# Recognition of an Orchid Leucine-Rich Repeat Domain by a Minibinder

The target was an orchid F-box/LRR-repeat protein 15/At3g58940/PEG3-like LRR domain-containing protein, possibly just one domain of it. The site consisted mostly of loops bearing aromatic, polar and charged side chains.

Target sequence: MSSSEEVQISKLVCKWKDLEELELESKPSNFLELAENISMHCKNFCRLMVSSSIREEDAIAVARYLPKLKILELRRSYLRKEELLIILNGCRELERLSLKDCIGFDGNEREILAKVSQIKEFKSEGCKLYYEHSYEFDDDFSSGCTLYGFVH

Starting binder, a helical design of 93 residues: GEKRMLRNLLEEVYEEAYDNANVDLSPKEEKEVKKQLEKRFKKIFKNAKKGDKEELKKKIKEEIDKVANSDLPSDIQFFLIVALAILLGLVNN

Every structure and binding outcome described here was computed rather than measured. Each round mutated the binder and compared the result with the running best.

## Round 1: Phe78→Val

The binder's Phe78, in helix 4, lay against the target's Arg76, Ser77 and Ile103. With valine in place, predicted binding was far weaker, and the mutation was dropped. Val78 only grazed Arg76, and the pose shifted. Its small side chain probably could not cover the surface that the ring had buried.

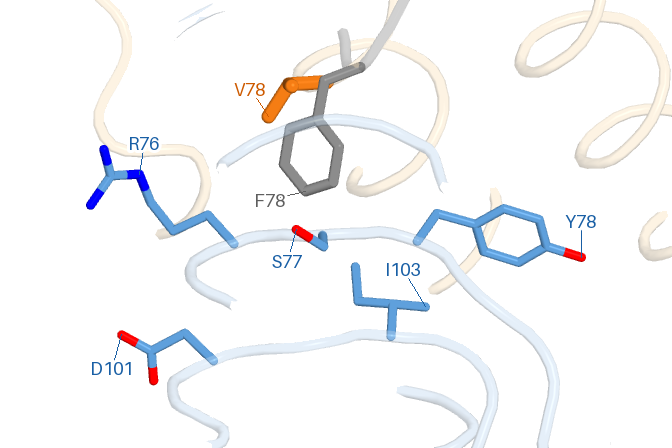
Phe78→Val near target Arg76, Ser77, Tyr78 and Ile103, with the old side chain gray, the new one orange and target residues blue. The close-ups each come from a single predicted structure, whose polar contacts are dashed; the discussion ignores those that don't recur across predictions.

## Round 2: Asn47→Gly

Asn47, in a binder loop, had no lasting target contact. The computed reading was no real difference in affinity, so asparagine stayed. Although the pose moved, glycine was equally uninvolved.

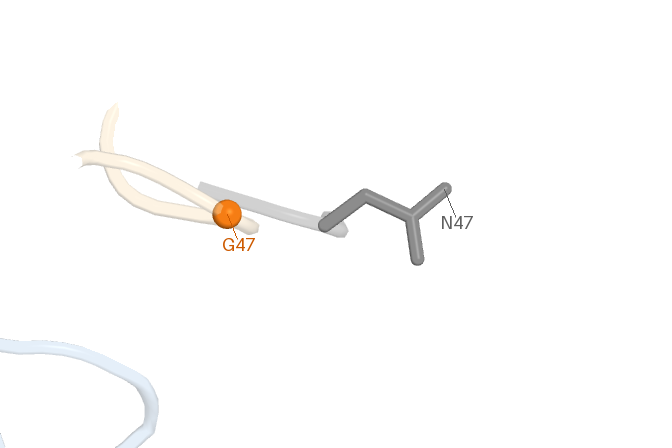
Asn47→Gly, with no target residue near enough to draw.

## Round 3: Glu2→Arg/Met5→Lys

Both original residues, in helix 1, rested against the target's Tyr148. The predicted outcome was a gain of affinity, and the pair entered the running best. Neither new residue held a steady contact, but the binder repositioned, its Leu90, Val91 and Asn93 engaging target Tyr135 and Phe137. Added positive charge may have suited the target's acidic tail, though neither mutation could be credited alone.

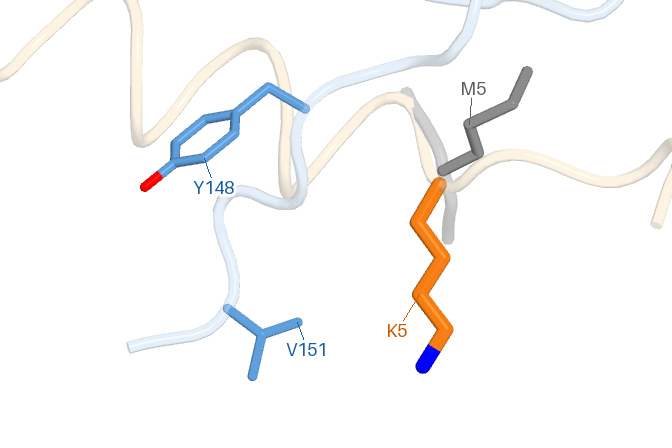
Met5→Lys near target Tyr148 and Val151.

## Round 4: Leu88→Val

Leu88, in helix 4, leaned on the target's Tyr130. Valine shifted modelled binding unfavorably and was discarded. It still reached Tyr130, but binder Asn92 lost that residue, and binder Ala85 lost its backbone hydrogen bond to target Tyr131. The shorter, β-branched side chain may have unsettled this end of the helix.

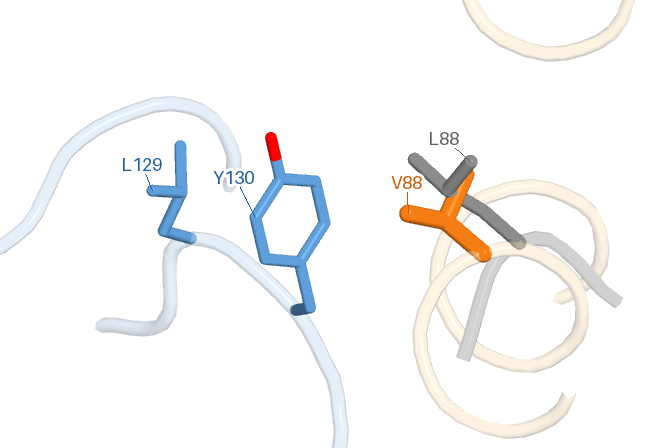
Leu88→Val beside target Leu129 and Tyr130.

## Round 5: Lys3→Arg/Asp75→Pro

Lys3 in helix 1 had no steady partner, whereas Asp75 in helix 4 formed a salt bridge with the target's Arg76. The pair was predicted to reduce affinity and was not kept. Neither replacement engaged the target. The lost bridge was the likelier cause, although the mutations were not separated.

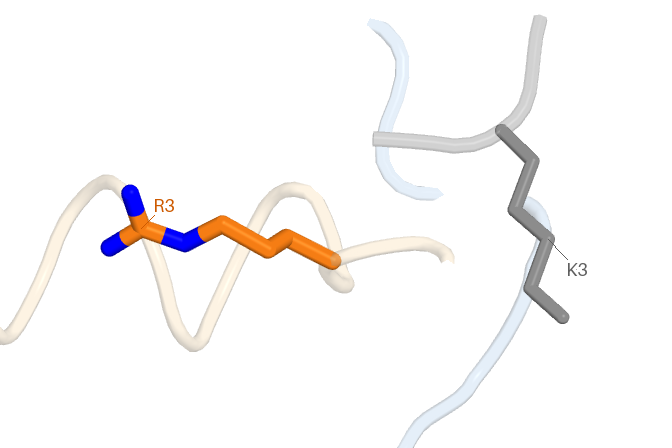
Lys3→Arg, with the old binder overlaid on the new pose and no target residue near enough to draw.

## Round 6: Leu90→Met

Leu90, late in helix 4, touched the target's His133, Tyr135 and Phe137. Predicted binding held, and leucine remained. In a shifted pose, methionine kept His133 and Phe137 but released Tyr135, suggesting that either hydrophobic chain could serve.

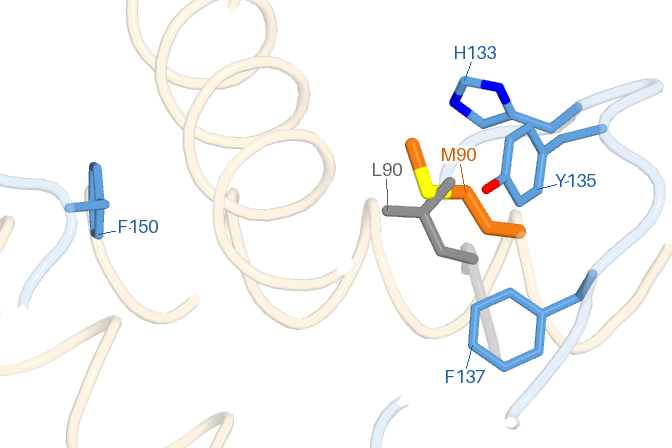
Leu90→Met among target His133, Tyr135, Phe137 and Phe150.

## Round 7: Asn69→Asp

Asn69, in helix 3, sat against the target's Arg55. With aspartate there, the binder was predicted to bind better and became the running best. The pose adjusted, and Asp69 formed a salt bridge with Arg55. Adding a complementary charge at nearly constant size probably explained the gain.

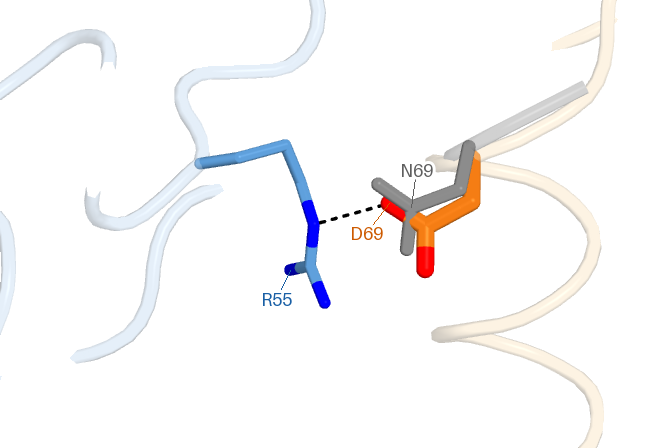
Asn69→Asp facing target Arg55.

## Round 8: Phe78→Trp

The binder's Phe78 still covered the target's Arg76, Ser77 and Ile103. The calculation pointed to a gain in affinity, and tryptophan was carried forward. It preserved those contacts and also reached the target's Tyr78. Together with the valine result, this suggested that the patch rewarded a broad aromatic surface.

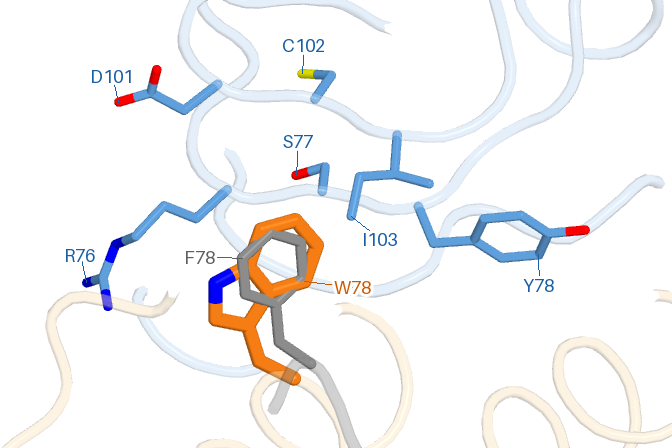
Phe78→Trp with target Arg76, Ser77, Tyr78, Asp101, Cys102 and Ile103.

## Round 9: Arg2→Lys

Arg2, in helix 1, only brushed the target's Phe141 and Cys145. No change in affinity was predicted, so arginine stayed. Lysine formed a salt bridge with target Asp140, perhaps too exposed to water to add much.

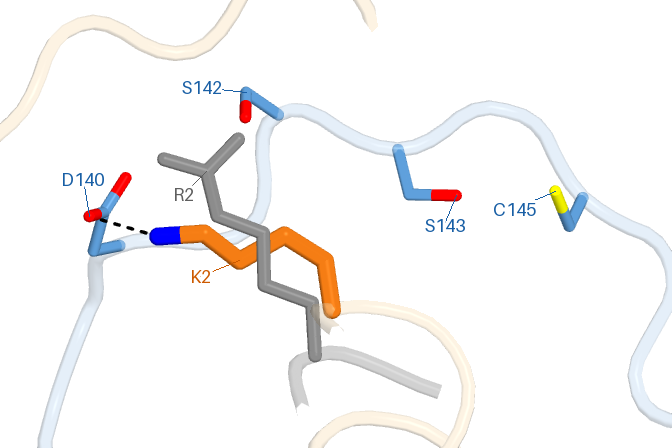
Arg2→Lys near target Asp140, Ser142, Ser143 and Cys145.

## Round 10: Ala48→Ile/Ile64→Gln

Ala48, in a loop, had no steady contact, while Ile64 in helix 3 met the target's Tyr78. The pair left modelled binding about where it was and was set aside. Ile48 skimmed target Ser142, and Gln64 still met Tyr78, its methylene groups perhaps standing in for isoleucine.

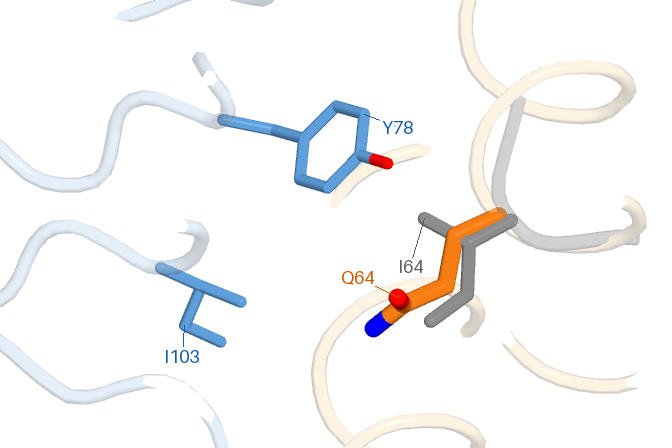
Ile64→Gln beside target Tyr78 and Ile103.

## Round 11: Lys35→Glu/Asp65→Ser

Lys35 in helix 2 had no lasting partner. Asp65 in helix 3 formed a salt bridge with the target's Arg55 and a hydrogen bond with its Tyr78. The pair was predicted to lower affinity and was dropped. Glu35 found no partner, Ser65 scarcely reached Tyr78, and binder Ala68 and Asp69 lost Arg55 as the pose moved. Asp65 had probably organized this cluster, though it was not changed alone.

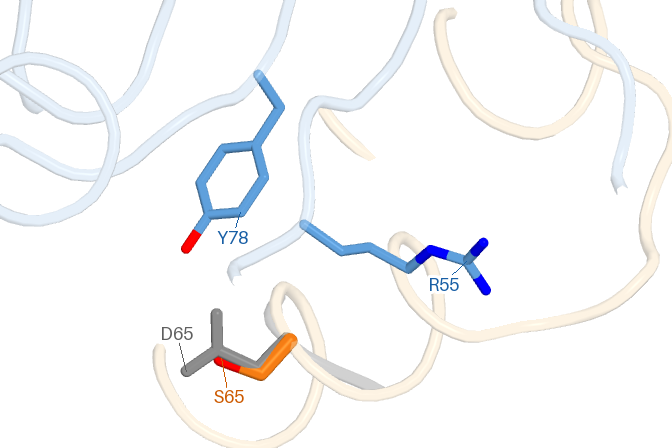
Asp65→Ser near target Arg55 and Tyr78.

## Round 12: Lys34→Leu

Lys34, in helix 2, made no persistent target contact. Computed binding held steady, and lysine was retained. Leucine made none either, so its hydrophobic surface apparently went unused.

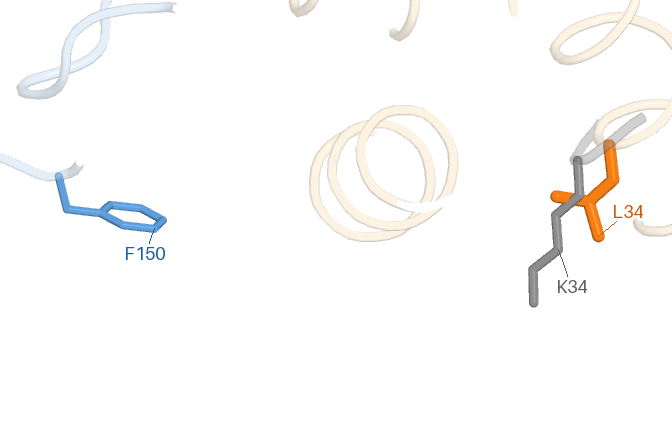
Lys34→Leu near target Phe150.

## Round 13: Arg7→Tyr/Glu11→Gln

Neither helix 1 residue had steadily engaged the target. With both replaced, the binder was expected to bind about equally well, and the running best stood. Both new residues met target Phe150, and Tyr7 also met Gly149. Contacts with this possibly mobile tail may have been worth little.

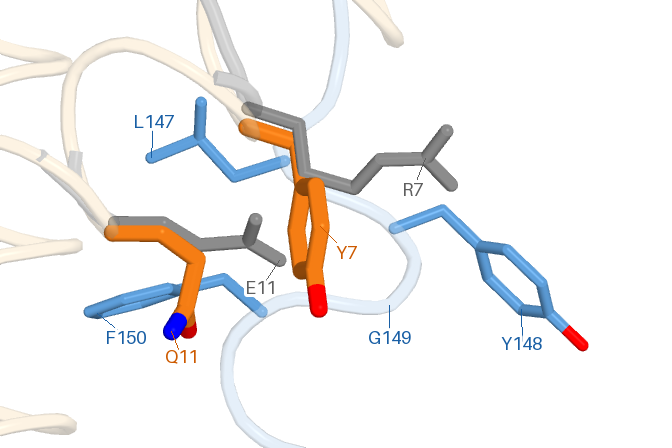
Arg7→Tyr/Glu11→Gln beside target Leu147, Tyr148, Gly149 and Phe150.

## Round 14: Asp65→Ser/Ala85→Ser

The binder's Asp65 held target Arg55 and Tyr78. Ala85, in helix 4, nestled against target Ile103 and Tyr131, sharing a backbone hydrogen bond with the latter. The prediction was a large loss of affinity, and the pair was rejected. The Arg55 cluster came apart as in round 11, while Ser85 kept alanine's contacts. A hydroxyl in that snug, nonpolar spot may have deepened the loss, but neither mutation was isolated.

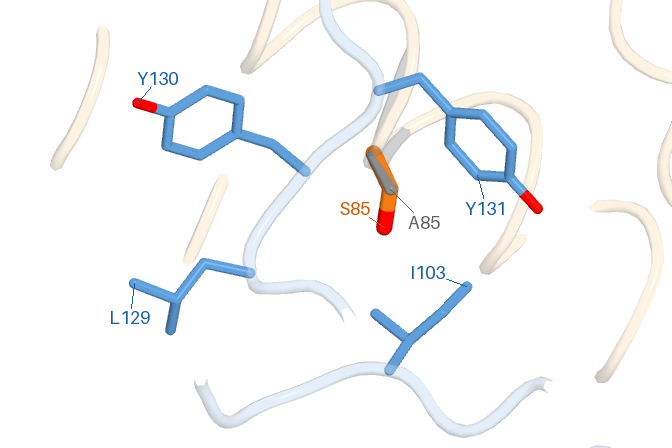
Ala85→Ser near target Ile103, Leu129, Tyr130 and Tyr131, with the old binder overlaid on the new pose.

## Round 15: Arg2→Glu/Ser74→Pro

The binder's Arg2 lightly touched target Phe141 and Cys145, and Ser74, early in helix 4, adjoined target Ser26. Predicted affinity was essentially unchanged, and neither mutation was adopted. The pose shifted, Glu2 met target Tyr148, and Pro74 kept Ser26. Proline is often tolerated at a helix's start, and a positive charge at position 2 appeared dispensable.

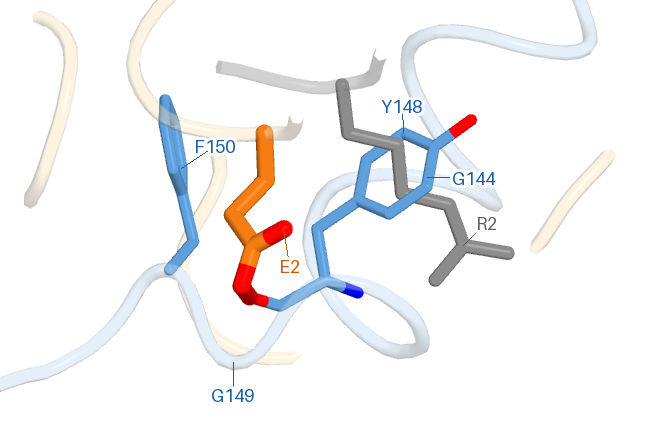
Arg2→Glu near target Gly144, Tyr148, Gly149 and Phe150, with the old binder overlaid on the new pose.

## Round 16: Lys3→Gln

Lys3, in helix 1, lacked a steady partner. Glutamine left modelled binding much as it was and was not kept. It touched target Cys145 while binder Leu9 lost target Phe141, plausibly an even trade.

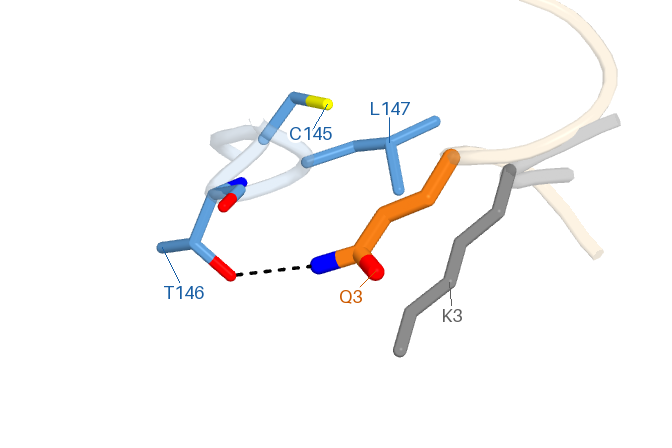
Lys3→Gln near target Cys145, Thr146 and Leu147.

## Round 17: Glu16→Asp/Lys53→His

Glu16 in helix 1 hydrogen-bonded to the target's His133, whereas Lys53 in helix 3 had no steady contact. The pair was predicted to be neutral for affinity, and the running best stood. Asp16 bonded to target Tyr135 instead, and His53 to target Asp139. Such hydrogen bonds may have barely repaid the water they displaced.

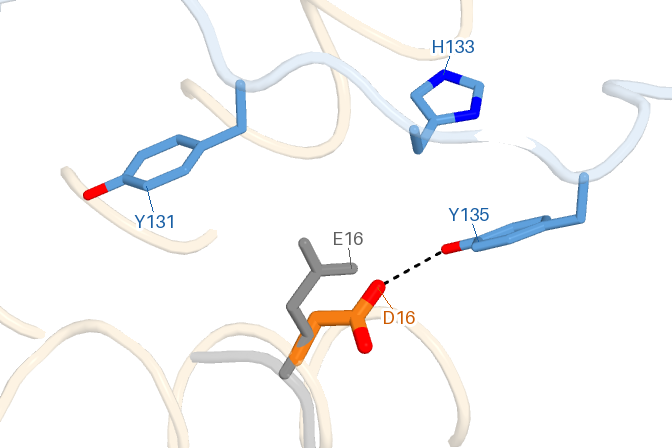
Glu16→Asp near target Tyr131, His133 and Tyr135.

## The Final Design

The best design carried Glu2→Arg/Met5→Lys/Asn69→Asp/Phe78→Trp. It was predicted to bind far better than the start, through a confidently modelled interface.

Final sequence: GRKRKLRNLLEEVYEEAYDNANVDLSPKEEKEVKKQLEKRFKKIFKNAKKGDKEELKKKIKEEIDKVADSDLPSDIQWFLIVALAILLGLVNN

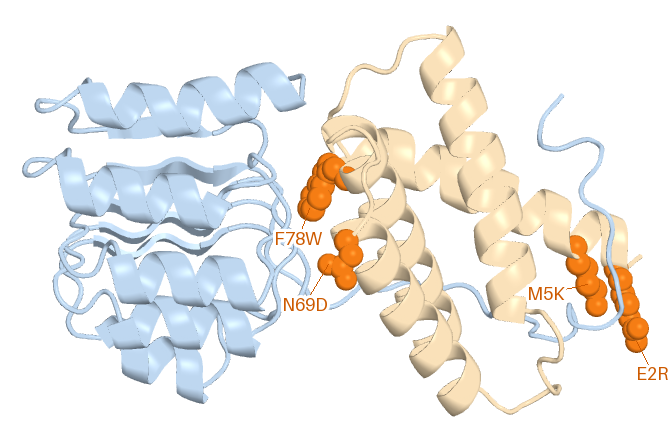
The final complex, with the target pale blue, the binder pale orange and side chains differing from the start as orange spheres.

## What the Target Wanted

The predictions favored a largely hydrophobic face on binder helix 4. Position 78 did best with a large aromatic side chain, tryptophan, spanning target Arg76, Ser77, Tyr78 and Ile103. Binder Ile81, Val82, Ala85 and Ile86 continued that face toward target Tyr131, although only Ala85 was varied. Leucine was preferred at 88 against target Tyr130, while 90 accepted leucine or methionine.

They also favored acidic residues opposite the target's arginines: aspartates at binder positions 65 and 69 for Arg55 and, less certainly, at 75 for Arg76. Arg2 and Lys5 on the binder helped as a pair, but further contacts with the target's tail brought no predicted benefit.

The changes to avoid were valine at binder positions 78 or 88 and, on evidence from paired mutations only, serine at 65 or 85 and proline at 75.